The target was a bacterial D-ribose pyranase, with the sequence MLKSIDPILTPDLLWLLASMGHGDDLVFVDANHPATRIAQSTHSQRLIQLPGISMETAIRAIMSVYPLDDFDPDPVRVMMPVDDPERVPDVQRAVLAEIERAAGRSVTPGKLARPDFYRAAAAGFGVVQVGDSRGYGCFLIRKGVIS

The starting design was a 72-residue minibinder, with the sequence MTAKEKRRKKLKKRLRRLRKRAEKLKFKIWKRRKAEGYGAPADPKTKRIYAKQGRTKNKIYAVDDQLEALDQ

Predicted structure:
Amino acid sequence: MLKSIDPILTPDLLWLLASMGHGDDLVFVDANHPATRIAQSTHSQRLIQLPGISMETAIRAIMSVYPLDDFDPDPVRVMMPVDDPERVPDVQRAVLAEIERAAGRSVTPGKLARPDFYRAAAAGFGVVQVGDSRGYGCFLIRKGVIS
Amino acid sequence: MTAKEKRRKKLKKRLRRLRKRAEKLKFKIWKRRKAEGYGAPADPKTKRIYAKQGRTKNKIYAVDDQLEALDQ
């Protein structure tokens, strides 16, 4: 436990976040994602599992230390629902609200079809999987610089 | 076409227009941020565009809620 650091940010999770470079993507996904397989393809090959909490709770903790990229037009990318690509899943609204609050600005996420999301996730730095059962909690979150 | 199907089609058309507007605002912000410099504070004009993007996003959510209600 560290002063001023959310206890959700375990040593392994802090290591992952700190090891990411500017422009690397964090793969942030719900319980339904094939996180173990995808993590093996990532640069760090790290999978951090956060059971028993919501994605809102997890992302709030992460964003308390993790700077959002300000260079790329799509620093946040999400998976489109297969049945209705234009629908915005409740978990996506909730997580985006937390990211926006931490970043102090609105964010319009880039949208990826399922195969494109898996491909981009495999190219990411590492995977955080949250024990949240809501579908389409699937995000790529690009690290910025600390100011 | 049923009244429900007509309403869904109208809402989907509005949603596509709002998303197109949101993408234009995203690109406009990106160009301004690039010119302002990476990490620099956003100037007042850029902040106003962020606000318009936020309002557009809220309208998108409202349309999405109306579409969801049609499925109940």
């Amino acid at each position: 436990m560290l002063k001023s650091i959310d206890p959700i940010l375990t040593p392994d999770l802090l290591w992952l976040l700190a090891s990411m470079g500017h422009g690397d993507d964090l793969v942030f996904v719900d319980a339904n994602h094939p996180a173990t397989r995808i993590a093996q393809s990532t640069h760090s090959q790290r999978l951090i599992q956060l059971p028993g909490i919501s994605m809102e709770t997890a992302i709030r903790a992460i964003m308390s230390v993790y700077p959002l990229d300000d260079f790329d037009p799509d620093p946040v990318r999400v998976m489109m629902p297969v049945d209705d690509p234009e629908r915005v899943p409740d978990v996506q609204r909730a997580v985006l609200a937390e990211i926006e609050r931490a970043a102090g600005r609105s964010v319009t996420p880039g949208k990826l079809a399922r195969p494109d999301f898996y491909r981009a996730a495999a190219a990411g730095f590492g995977v955080v999987q949250v024990g949240d059962s809501r579908g389409y909690g699937c995000f790529l979150i690009r690290k910025g610089v600390i100011s | 076409m049923t009244a429900k199907e007509k309403r869904r089609k109208k809402l989907k058309k509005r949603l596509r227009r709002l998303r197109k507007r949101a993408e234009k605002l995203k690109f406009k912000i990106w160009k301004r941020r690039k010119a302002e410099g990476y990490g620099a504070p956003a100037d007042p004009k850029t902040k106003r565009i962020y606000a318009k993007q936020g309002r557009t996003k809220n309208k998108i959510y409202a349309v999405d809620d109306q579409l969801e209600a049609l499925d109940q």

The binder laid two helices and their connecting loop across a site formed largely by target loops. Its first helix faced the target's acidic Asp70, Asp74, Asp84 and Glu86, its loop reached target His22, Phe71 and Val145, and its second helix ran past target Val88, Arg93, Glu100 and Arg105 to Thr108. All structures and binding outcomes described here were computed rather than measured. Each variant was made from, and compared with, the best design so far, termed the baseline.

Once Gln53 in the second helix was changed to Glu, the binder was predicted to grip the target about as tightly as the baseline. Glutamate gained a hydrogen bond to the backbone of target Thr108 but lost one to Ser106, apparently an even exchange, and it was not kept.

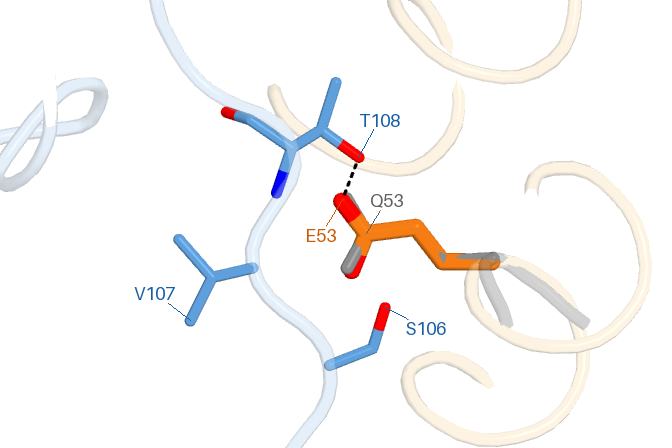
Binder Gln53 to Glu, with the old side chain gray, the new one orange, and target Ser106, Val107 and Thr108 blue. Here and below, any dashes link polar atoms that lie close in one sampled model; some don't hold up in repeat predictions, and the text doesn't count them.

Substituting Asp64 to Pro in the same helix produced far looser predicted binding. Aspartate had formed a salt bridge with target Arg93 and a hydrogen bond to the Val88 backbone. The variant could not be placed reliably, perhaps because proline, which lacks a backbone amide hydrogen, disturbed the helix.

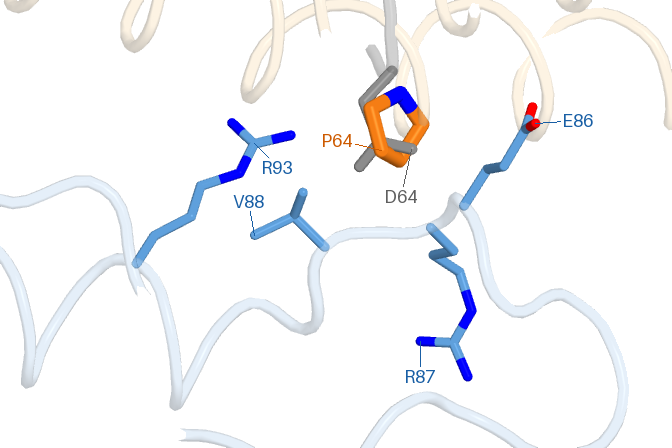
Binder Asp64 to Pro, overlaid on the baseline pose beside target Glu86, Arg87, Val88 and Arg93.

The binder carrying Arg33 to Leu, in the first helix, showed a large loss of predicted affinity. Leucine could not replace the salt bridge to target Asp70, but no dependable binding mode emerged to show whether this was the cause.

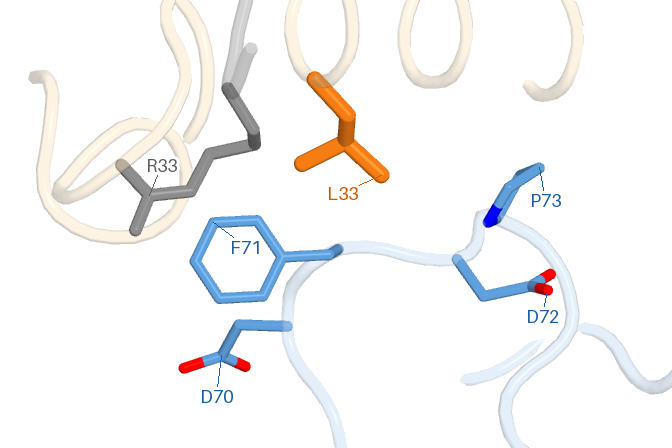
Binder Arg33 to Leu beside target Asp70, Phe71, Asp72 and Pro73.

With Arg19 changed to Gln in the first helix, the binder was expected to grip far more tightly. Glutamine kept the hydrogen bond to the backbone of target Glu86 while removing a positive charge near target Lys111, which probably relieved repulsion. Binder Lys12 also gained a salt bridge to target Glu86. This variant became the baseline.

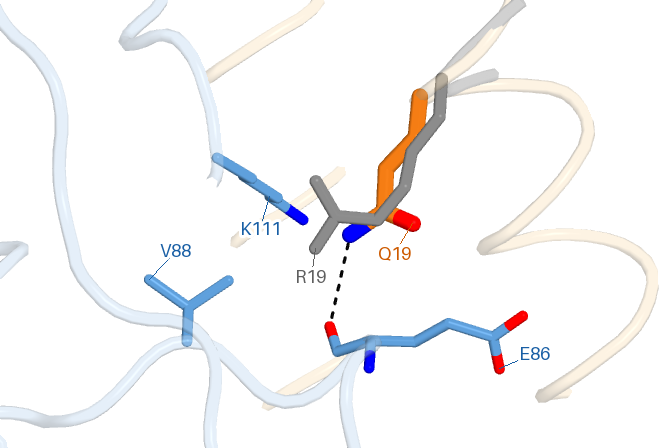
Binder Arg19 to Gln beside target Glu86, Val88 and Lys111.

Tyr50 to Thr with Tyr61 to Gln, both in the second helix, produced much looser modelled binding. Tyr50 had rested against target Arg105, and Tyr61 against target Val88 and Arg93. Without these broad rings no convincing complex formed, although neither substitution could be blamed individually.

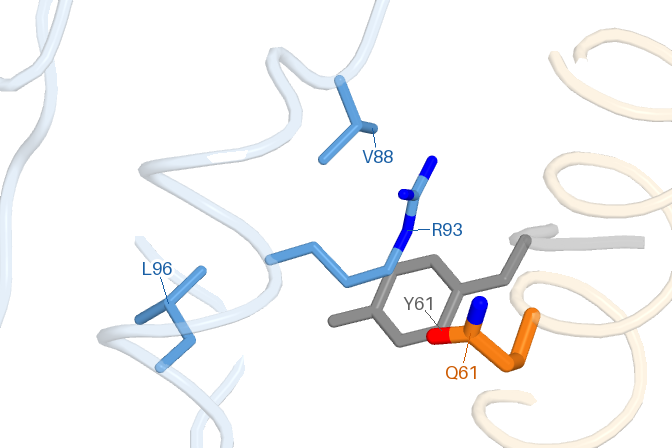
Binder Tyr61 to Gln beside target Val88, Arg93 and Leu96.

The variant combining Arg33 to Val and Asp64 to Ser showed essentially no change in predicted affinity. Valine lay against target Phe71 and serine only grazed target Val88. The lost salt bridges to target Asp70 and Arg93 thus appeared dispensable in this pairing, and the baseline stood.

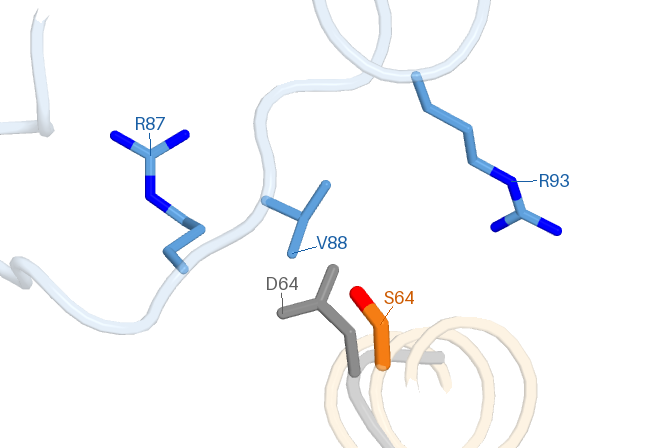
Binder Asp64 to Ser beside target Arg87, Val88 and Arg93.

After Arg33 was changed to Lys, the predicted grip was about as tight as before. Lysine preserved the positive charge and the salt bridge to target Asp70, and was not adopted.

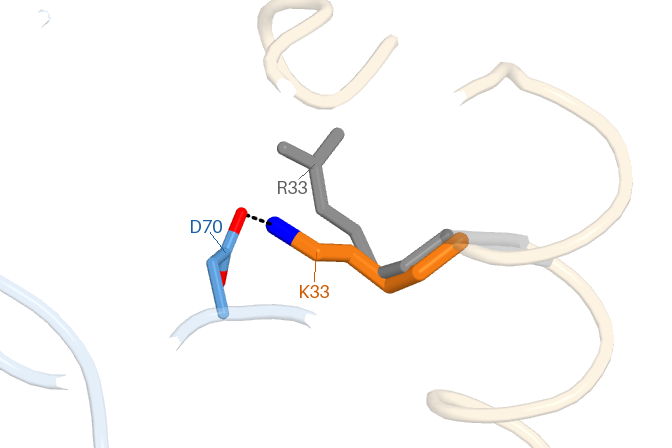
Binder Arg33 to Lys beside target Asp70.

Tyr38 to Arg, in the binder's loop, produced roughly equivalent computed binding. Arginine lost the hydrogen bond and packing with target His22 but still lay against Phe71 and Val145, suggesting that the His22 contact contributed little. Tyrosine was retained.

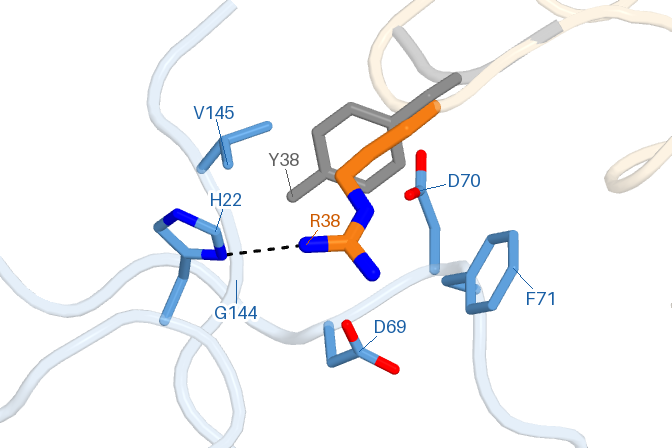
Binder Tyr38 to Arg, with target residues including His22, Phe71 and Val145.

The binder carrying Gly37 to Trp in the loop and Tyr61 to Glu showed a large loss of predicted affinity. Where glycine had made no stable contact, tryptophan took over target Phe71 and Val145 from binder Tyr38. Glu61 still touched target Arg93 but no longer Val88. Either change could have been responsible.

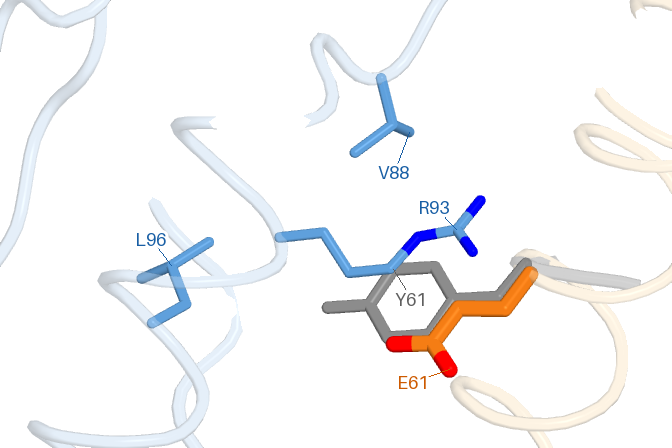
Binder Tyr61 to Glu beside target Val88, Arg93 and Leu96.

Once Gly37 to Met and Tyr38 to Leu were made, the binder was expected to hold about as tightly as the baseline. Leucine kept none of the tyrosine's contacts, but methionine reached target Phe71 and may have compensated. Neither was carried forward.

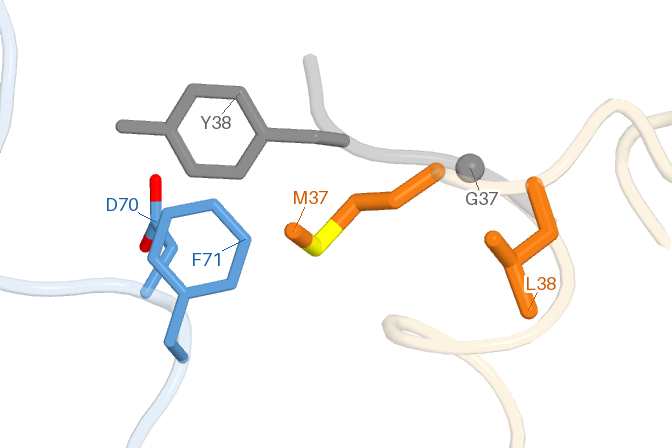
Binder Gly37 to Met and Tyr38 to Leu near target Asp70 and Phe71, with the baseline overlaid on the variant's pose.

Leu15 to Val, in the first helix, with Gln53 to Arg produced far looser predicted binding. Valine lost the contact with target Glu86, while arginine gave up the hydrogen bonds to target Ser106 and Thr108 and paired with Asp74. The whole binder sat differently, in an arrangement that seemed to fit less well.

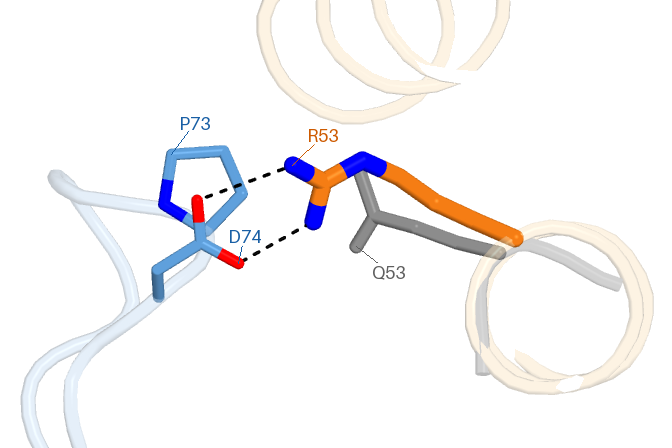
Binder Gln53 to Arg near target Pro73 and Asp74, with the baseline overlaid on the variant's pose.

The binder carrying Ala42 to Pro in the loop and Gln53 to Glu showed a gain in predicted affinity and became the baseline. Glutamate kept the hydrogen bonds to target Ser106 and Thr108 and added one to the Thr108 backbone, while binder Glu68 gained a salt bridge to target Arg87. Position 42 made no stable contact before or after, though proline may have stiffened the loop. Since Glu53 alone had earlier been neutral, the gain could be assigned only to the pair.

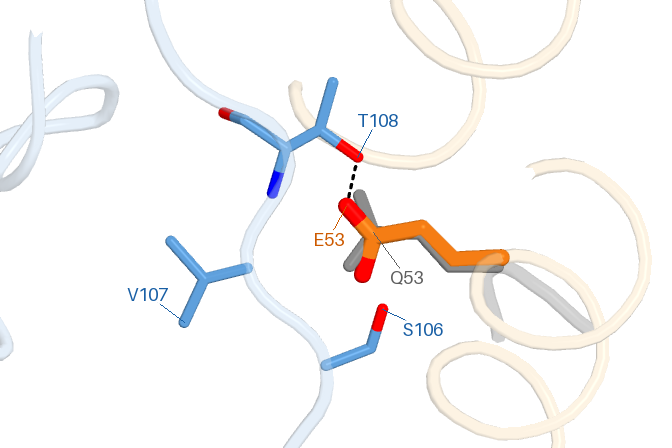
Binder Gln53 to Glu beside target Ser106, Val107 and Thr108.

With Arg16 changed to Lys in the first helix and Glu53 returned to Gln, the modelled grip loosened. Lysine still touched target Glu86 but lacked arginine's salt bridge, and glutamine lost the bond to the backbone of target Thr108. Both losses may have contributed.

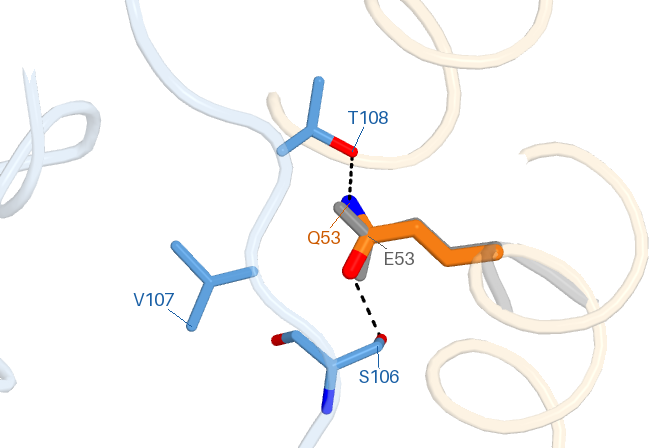
Binder Glu53 to Gln beside target Ser106, Val107 and Thr108.

Trp30 to Ile, in the first helix, produced far looser predicted binding. Tryptophan had rested on target Pro73 and hydrogen-bonded to the Phe71 backbone. Isoleucine touched target Asp72 and Pro73 but had no side-chain donor, suggesting that this loop suited the indole's combination of a flat surface and a polar NH.

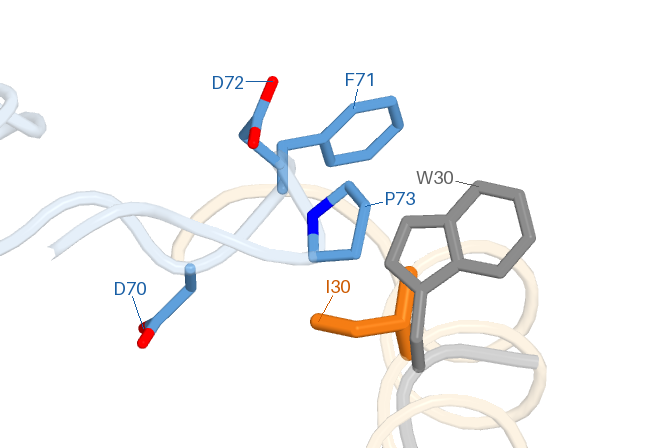
Binder Trp30 to Ile beside target Asp70, Phe71, Asp72 and Pro73.

The variant with Tyr38 to Gly and, in the second helix, Lys57 to Arg showed no appreciable change in computed affinity and was set aside. Arginine reproduced lysine's salt bridge to target Glu100 and its contacts with Val107 and Thr108. Glycine merely brushed target Asp70 and Phe71, so the tyrosine's extensive packing appeared inessential.

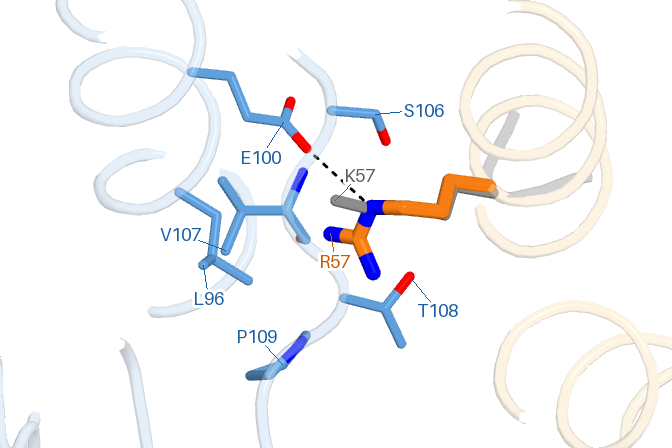
Binder Lys57 to Arg, with target residues including Glu100, Val107 and Thr108.

When Leu15 to Val was made alone, the binder was predicted to grip about as tightly as the baseline, which was retained. The shorter side chain scarcely reached target Glu86, implying that leucine's packing there mattered little.

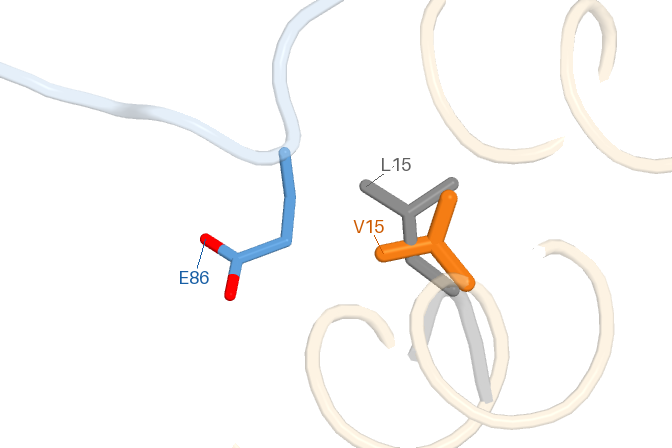
Binder Leu15 to Val beside target Glu86.

Glu53 to Arg produced much looser modelled binding. Arginine again left target Ser106 and Thr108 for Asp74, and the binder again shifted. Together with the preceding variant, this pointed to arginine as the likely cause of the earlier loss seen alongside binder Val15.

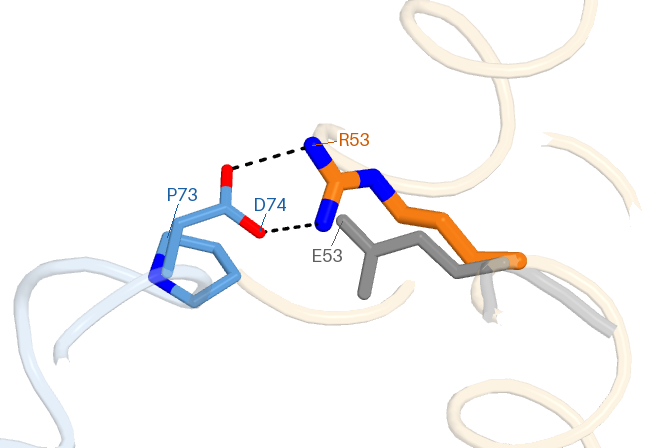
Binder Glu53 to Arg near target Pro73 and Asp74, with the baseline overlaid on the variant's pose.

The binder carrying Ile49 to Leu and Glu68 to Lys, both in the second helix, showed a gain in predicted affinity and became the baseline. Position 68 exchanged a salt bridge with target Arg87 for one with Asp90 and a hydrogen bond to the Val88 backbone. Binder Tyr38 also gained hydrogen bonds to target His22 and Asp69. Position 49 made no stable contact in either form, but the effects of the two substitutions were not separated.

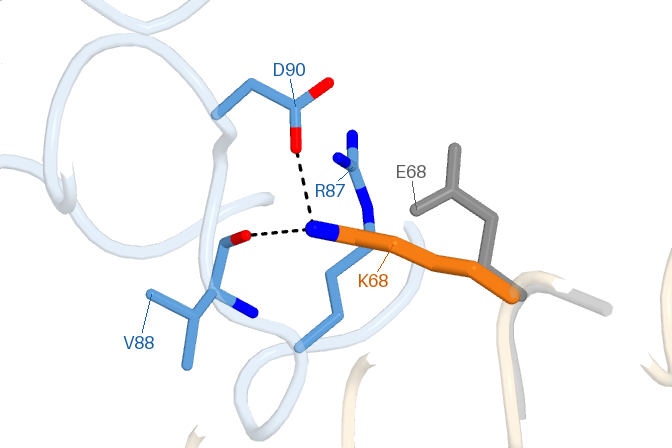
Binder Glu68 to Lys beside target Arg87, Val88 and Asp90.

Once Ile60 to Leu and Tyr61 to Glu were made in the second helix, the binder was expected to grip more loosely. Position 60 lost its marginal contact with target Val88. Glu61 formed a salt bridge with target Arg93 but also lost Val88, suggesting that a charge pair might not replace aromatic packing here.

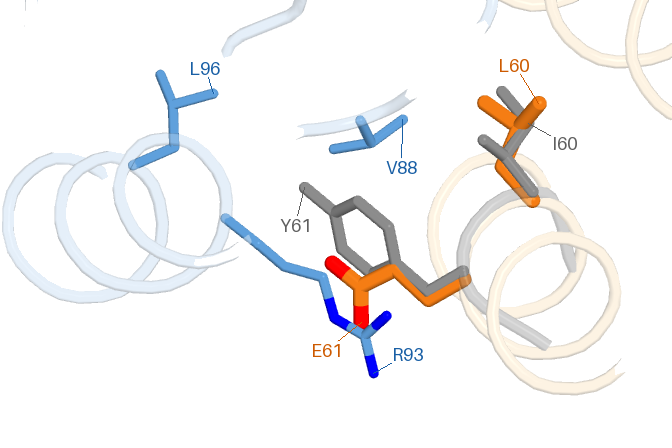
Binder Ile60 to Leu and Tyr61 to Glu beside target Val88, Arg93 and Leu96.

The best design overall carried Arg19 to Gln, Ala42 to Pro, Ile49 to Leu, Gln53 to Glu and Glu68 to Lys. It had a confidently modelled interface and was predicted to bind far more tightly than the starting design.

Its sequence was MTAKEKRRKKLKKRLRRLQKRAEKLKFKIWKRRKAEGYGAPPDPKTKRLYAKEGRTKNKIYAVDDQLKALDQ

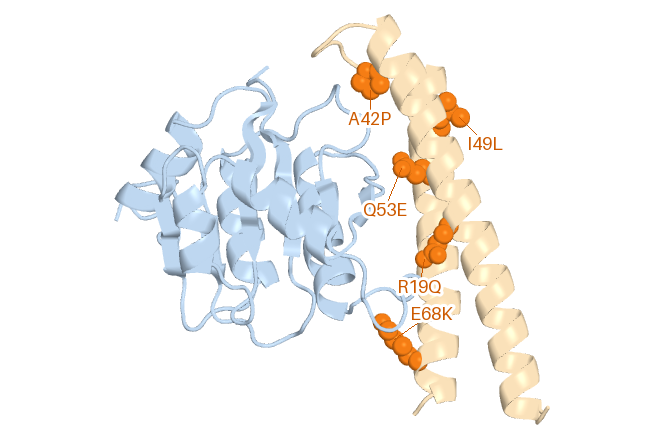
The final complex, with the target pale blue, the binder pale orange and side chains that differ from the start as orange spheres.

Taken together, the predictions favored a binder that met the target's acidic loops with a basic first helix, through Arg8, Lys12, Arg16, Lys26 and Arg33, yet placed neutral Gln19 near target Lys111. They favored Trp30 against target Phe71 and Pro73, and probably an aromatic residue at binder position 61 against target Val88 and Arg93, although that position was never changed alone. Binder position 53 was best served by a hydrogen-bond acceptor for target Ser106 and Thr108, preferably glutamate accompanied by binder Pro42. Either lysine or arginine suited position 57 opposite target Glu100, and binder Lys68, introduced with Leu49, suited target Asp90.

Binder positions 15 and 38 were tolerant, as were 33 and 64 toward some replacements. The predictions argued against arginine at 19 or 53, leucine at 33, isoleucine at 30 and proline within the helix at 64. They also cautioned against trading established hydrogen bonds or aromatic packing for a new salt bridge.